User: The target is the STAS domain-containing protein from Hymenobacter.

Target sequence: MEVYREILPNSYLLILADDDAPTAEAQLSSALRLASRSGKPSIWVDCSHLHHLPLSSLRVLLRYYRRLRARQVPLVLCHLGDAAHQLLAKLPTASCPPVVPSLLDAERYCQYRHPLAAHHRVAS

Starting minibinder: MELSEEEREALKKLYKREFKRRYPAFKRELREKVRAFRREVEEAGGGSMSKEAKNQVILMMQLVAHDKFSALMNAWAASL

Predicted starting complex, target first:
């Protein structure tokens, strides 16, 4: 798995792509650490170019989701494959990152987290 | 029709290769579109749009482009 980053005006975008490199967990952890320290108000993870998300990588995403939630920074998963969706469905709702179909939906999700409208929705 | 493990791995490698071939040009083209938009706003005196409105247009340009790029890659992959 290879991780591409895109700095957007109001988010830090991580694009996960297929790769035959054995360092997938380390690359994902490093990218999430940088994104967490970026000061961006949200972090979006796009899985549309990834055909299989390893369980170890999903565990890394869940670890960072918990850390970011404590800081009120959304971590949103986009284009998540069915197998990973099924694994997330086994988790308590509060432990499950929001999953949305597209990057446009990630933007809409993060708009609803505005302080005056202070509420959180899980898209599925 | 079910694909074998070997066929799935071959398709992943083809997808990776094609993504690495297309993504740099896609990024360059998108960067150029954003720069062109910024120049247009600057030439109009800059006061025609707030900083927030400009950033929102740039964000939408980027999100639409990325979602479209993903759709094009997936359509290409489906044609294999």
């Amino acid at each position: 798995m290879e991780v591409y980053r895109e700095i957007l005006p109001n988010s830090y975008l991580l694009i996960l792509a297929d790769d035959d490199a054995p360092t997938a967990e380390a690359q994902l952890s490093s990218a999430l650490r940088l994104a967490s320290r970026s000061g961006k108000p949200s972090i979006w993870v796009d899985c549309s170019h990834l055909h299989h998300l390893p369980l170890s990588s999903l565990r890394v995403l869940l670890r960072y989701y918990r850390r970011l939630r404590a800081r009120q920074v959304p971590l949103v998963l986009c284009h998540l494959g069915d197998a990973a969706h099924q694994l997330l469905a086994k988790l308590p709702t509060a432990s499950c990152p929001p999953v949305v179909p597209s990057l446009l939906d990630a933007e809409r999700y993060c708009q609803y987290r505005h302080p005056l409208a202070a509420h959180h929705r899980v898209a599925s | 029709m079910e694909l074998s493990e070997e066929e799935r791995e071959a398709l992943k490698k083809l997808y990776k290769r094609e993504f690495k071939r297309r993504y740099p040009a896609f990024k360059r083209e998108l960067r150029e579109k954003v720069r062109a938009f910024r120049r247009e706003v600057e030439e109009a005196g800059g006061g025609s749009m707030s900083k927030e409105a400009k950033n929102q247009v740039i964000l939408m340009m980027q999100l639409v482009a990325h979602d479209k790029f993903s759709a094009l890659m997936n359509a290409w992959a489906a044609s294999l």

All structures and binding outcomes here are computed by a model, not measured.

What do K12E and Q62I do to the binder?

Model: The modelled interaction gets stronger. On the binder's first helix, Glu12 rests against target His51, which Lys12 only grazed. On the second, Ile62 keeps glutamine's contact with target Leu8, plausibly a better hydrophobic match. Either edit could be responsible, and both enter the current lead.

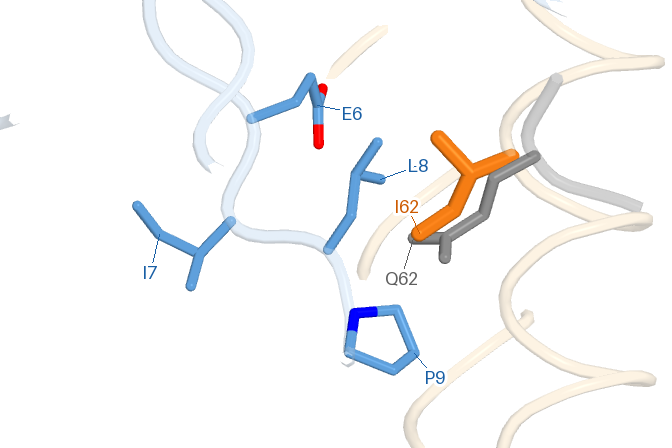
Q62I near target Glu6, Ile7, Leu8 and Pro9, with the old side chain gray, the new one orange and target residues blue. These views use one predicted model apiece and draw its polar contacts as dashes; the text follows the consensus of the predictions, so the two can differ.

User: What about Y15S with F69S?

Model: This variant is far less likely to bind, by the model. Binder Tyr15 and Phe69 both lie against the target's loop residue His49, and Tyr15 also hydrogen-bonds to it and touches His51. Serines are probably too small to cover this loop, though the model cannot place the variant reliably.

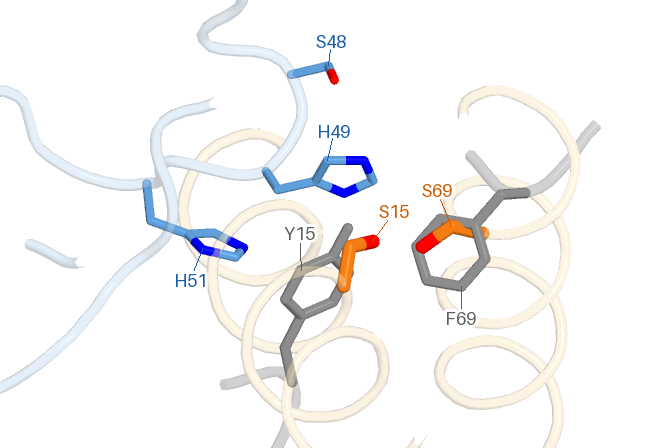
Y15S and F69S, overlaid on the earlier pose, near target Ser48, His49 and His51.

User: And Y15T with F19V?

Model: It ranks far lower. Binder Thr15 keeps target His51 but loses His49. Binder Phe19 spans target Tyr4, Ala17 and His49, whereas Val19 reaches only His49. Short branched side chains apparently cannot replace these rings.

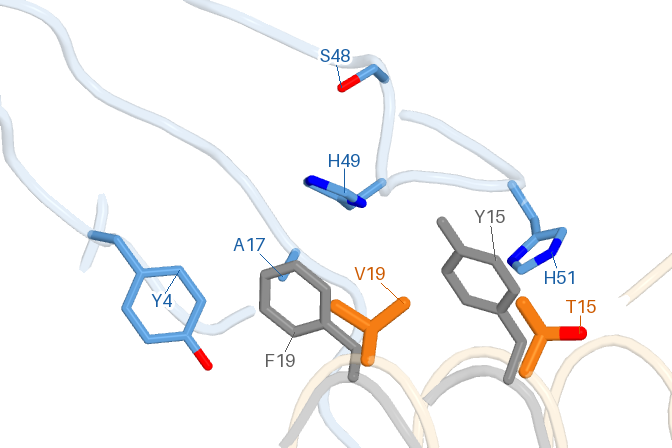
F19V and Y15T near target Tyr4, Ala17, His49 and His51.

User: How do F69D and S70N fare?

Model: They are predicted to be deleterious together. Asp69 gives up the binder's ring contact with target His49. Asn70 keeps serine's hydrogen bond to that histidine and adds one to target Ser48, so the lost packing is the likelier cause.

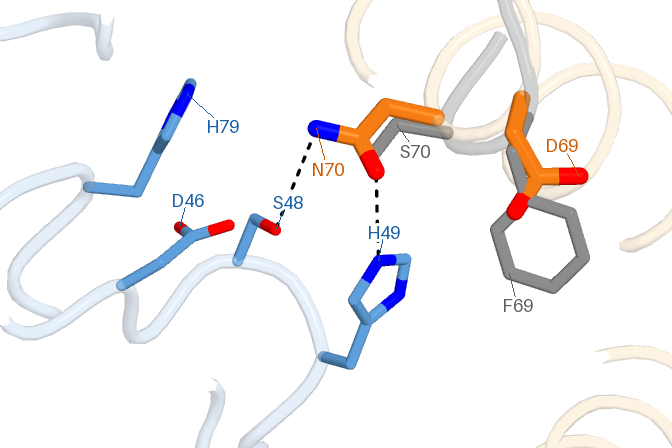
S70N and F69D near target Asp46, Ser48, His49 and His79.

User: What happens with Y23V and I62H?

Model: The pair is predicted to be neutral, and the current lead stays. Binder Val23 loses tyrosine's contact with target Ile15 but keeps Tyr4, while binder His62 still meets target Leu8. Both positions seem fairly tolerant.

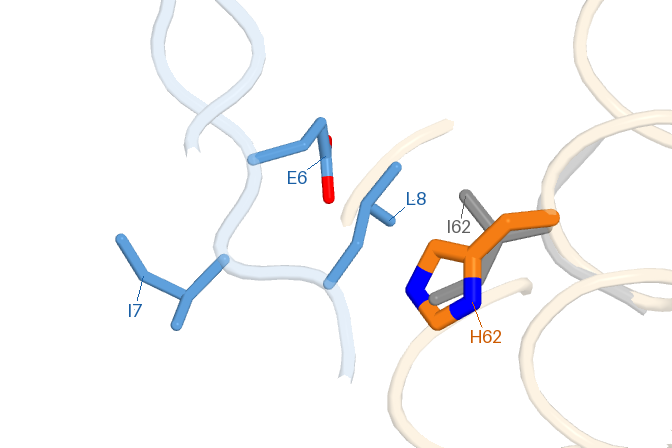
I62H near target Glu6, Ile7 and Leu8.

User: Y15L with F19Y?

Model: It is far inferior by the score, with no dependable pose. Leucine cannot supply binder Tyr15's hydrogen bond to target His49, and a hydroxyl at position 19 might crowd the patch around target Ala17, but both explanations are tentative.

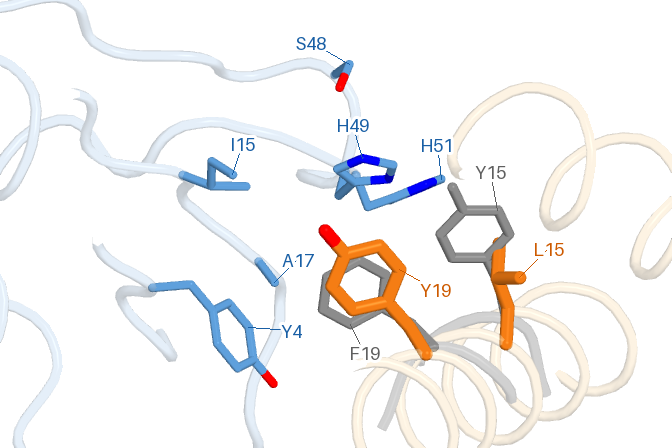
F19Y and Y15L near target Tyr4, Ala17, His49 and His51.

User: What if Y15H accompanies S70N?

Model: The modelled interaction gets weaker. Binder Asn70 again hydrogen-bonds to target Ser48 and His49. Binder His15 touches target His51 but loses His49, suggesting that the smaller ring lacks tyrosine's reach.

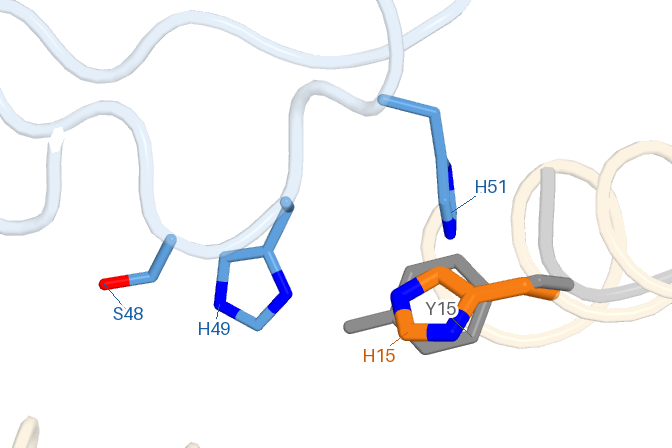
Y15H near target Ser48, His49 and His51.

User: How about F19T and Q56H?

Model: The variant ranks much lower. Binder Thr19 leaves target Tyr4 and Ala17 and hardly meets His49. Binder position 56 only brushes target Glu107 with either side chain, which points toward the missing phenyl ring.

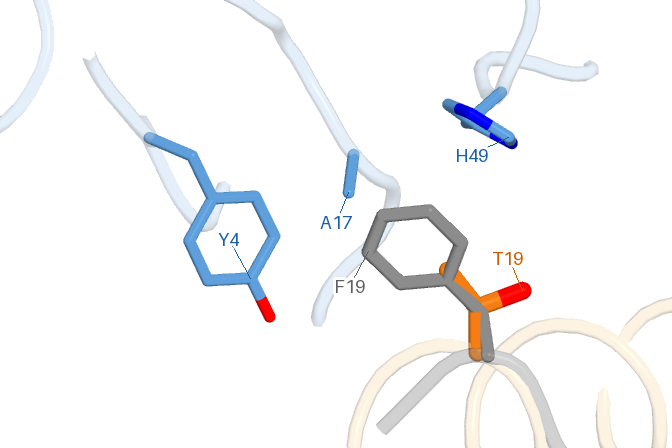
F19T near target Tyr4, Ala17 and His49.

User: And F19H with N55Q?

Model: By the model, it is less likely to bind. Binder His19 retains target Tyr4 and His49 but loses Ala17, while Gln55, like asparagine, sits against target Pro9. A smaller, more polar ring may suit the nonpolar Ala17 poorly.

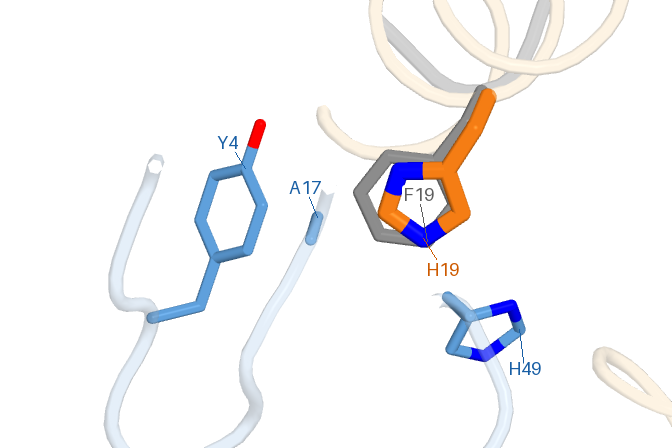
F19H near target Tyr4, Ala17 and His49.

User: What do L59A and L63I do?

Model: The variant is superior by the score. On the binder's second helix, Ala59 largely withdraws from target Leu8 and Glu107. In the current lead, Leu63 packs only against target Leu103; Ile63 also reaches Leu8, Trp44, Leu104 and Glu107. Binder Asp67 gains a hydrogen bond to target Leu103's backbone.

The smaller alanine may let isoleucine settle into this mostly hydrophobic patch, although their effects are not separated. Both edits join the current lead.

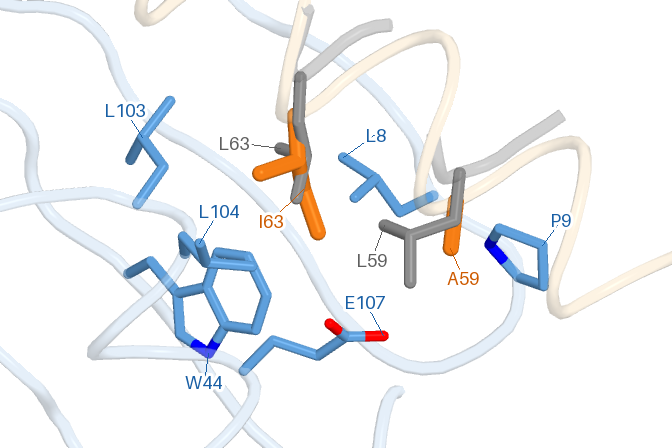
L63I and L59A near target Leu8, Trp44, Leu103, Leu104 and Glu107.

User: What about M60L with I63K?

Model: The modelled interaction gets much weaker. Binder Lys63 forms a salt bridge with target Glu107 but loses Leu8, and binder Leu60 loosens methionine's contact with target Leu104. Placing a charge among nonpolar side chains probably costs more than the bridge repays.

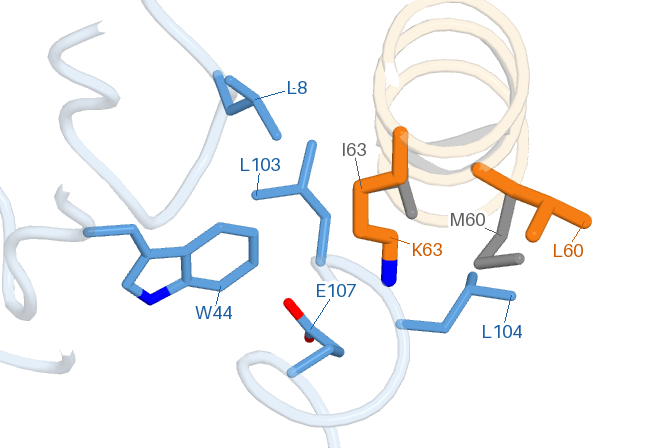
I63K and M60L near target Leu8, Trp44, Leu103, Leu104 and Glu107.

User: K27Y and N55L?

Model: They are predicted to be strongly deleterious together. Binder Lys27 forms a salt bridge with Glu6 and a hydrogen bond to Arg5's backbone on a target strand; uncharged Tyr27 makes neither. Binder Leu55 also slips from target Pro9, and binder His66 loses its hydrogen bond to target Glu6, so the cause may be shared.

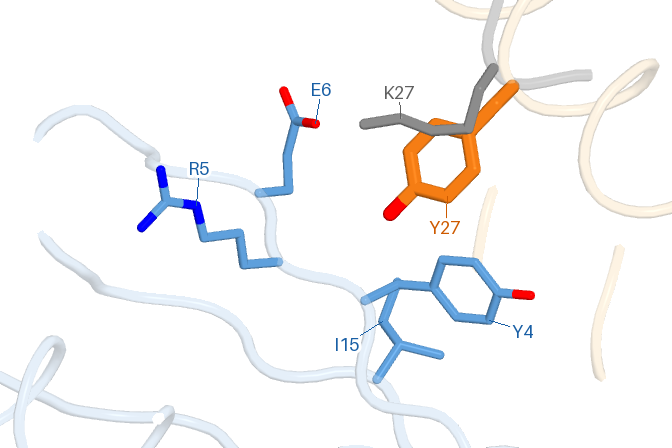
K27Y near target Tyr4, Arg5, Glu6 and Ile15.

User: How does I63Q with M73F fare?

Model: It ranks far lower, and its placement is uncertain. Glutamine puts a polar group where binder Ile63 meets target Trp44 and nearby leucines, while phenylalanine adds rigid bulk where binder Met73 meets target His49. Either could upset the fit.

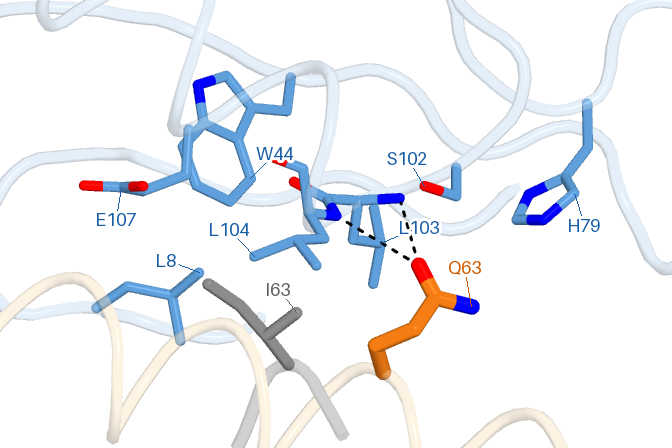
I63Q near target Leu8, Trp44, Leu103, Leu104 and Glu107.

User: And F19W with K27N?

Model: This variant is inferior by the score. Binder Trp19 keeps phenylalanine's contacts and adds a hydrogen bond to target His49. Binder Asn27 scarcely reaches target Glu6, though binder Arg31 picks up a salt bridge there. Losing lysine is the likelier explanation, but tryptophan's bulk could contribute.

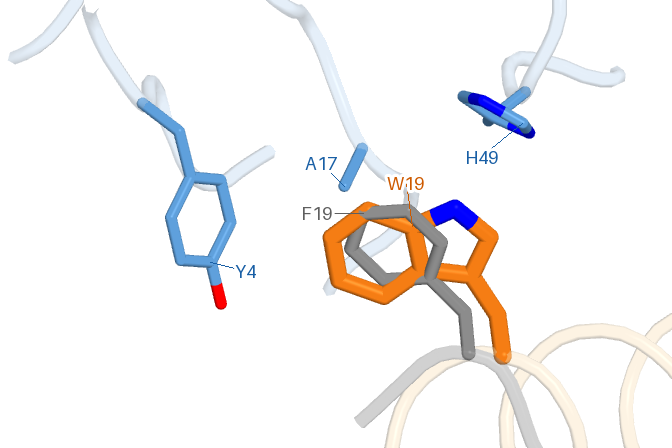
F19W near target Tyr4, Ala17 and His49.

User: What about R8M and N74Q?

Model: It ranks about level, so neither edit is kept. Binder position 8 has no lasting target contact either way. Binder Gln74 hydrogen-bonds to the backbone of target Ser48, which asparagine only skims, without an evident predicted benefit.

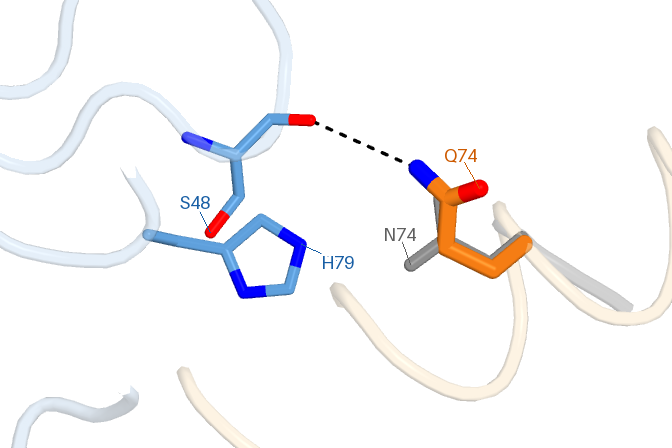
N74Q near target Ser48 and His79.

User: K16R with N74P?

Model: The modelled interaction is essentially unchanged, and the current lead stands. Binder Arg16 preserves lysine's contact with target Asp18 and salt bridge to Asp20, and also touches Asp19. Either positive residue seems to suit this acidic loop. Binder Pro74 gives up only a faint contact with target Ser48.

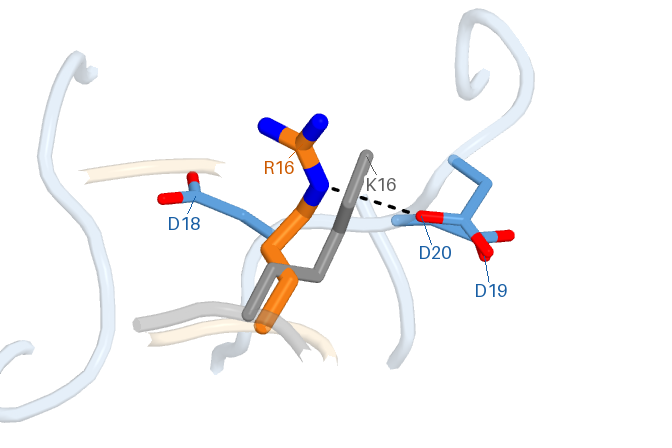
K16R near target Asp18, Asp19 and Asp20.

User: And Y15F with K27F?

Model: The model makes this variant much less likely to bind. Lacking the hydroxyl, binder Phe15 loses the hydrogen bond to target His49 and only grazes it and His51. Binder Phe27 loses lysine's bonds to target Arg5 and Glu6. Both losses plausibly matter.

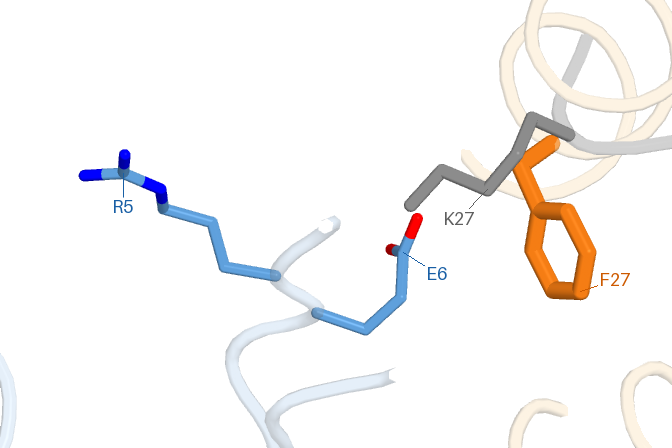
K27F near target Arg5 and Glu6.

User: Which design comes out best, and what does this target want?

Model: The best predicted design carries K12E, L59A, Q62I and L63I, and ranks above the start with a confidently modelled interface.

Final sequence: MELSEEEREALEKLYKREFKRRYPAFKRELREKVRAFRREVEEAGGGSMSKEAKNQVIAMMIIVAHDKFSALMNAWAASL

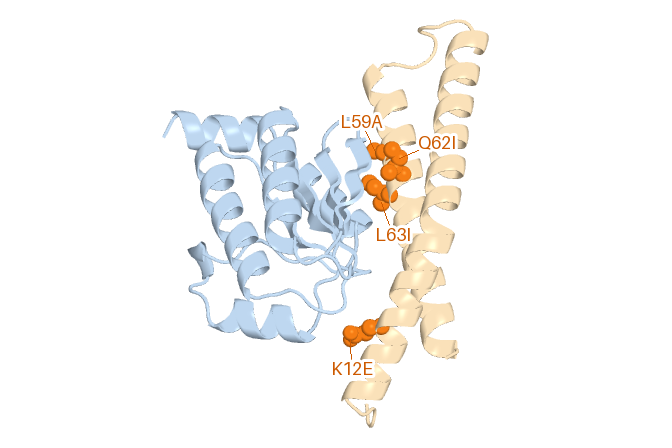
The final complex, with the target pale blue, the binder pale orange and side chains that differ from the start as orange spheres.

Since the edits come in pairs, preferences at single positions are inferred. On the binder's first helix, the predictions favor Tyr15, with both ring and hydroxyl, against target His49 and His51, and Phe19 across target Tyr4, Ala17 and His49. They also favor positive charges: Lys27 beside target Glu6, and lysine or arginine at 16 facing target Asp20. Binder Glu12 adds contact with target His51 and His52.

On the second helix, they favor hydrophobic Ile63 against target Leu8, Trp44, Leu103 and Leu104, with a small Ala59 nearby. Binder Asp67 hydrogen-bonds to the target backbone there, while binder Phe69, Ser70 and Met73 gather around target His49. Binder positions 8, 23, 62 and 74 appear more forgiving.

The predictions argue against replacing Tyr15, shrinking the rings at 19 or 69, removing the charge at 27, or putting a polar or charged side chain at 63. An added hydrogen bond or salt bridge does not rescue the variants that make those sacrifices.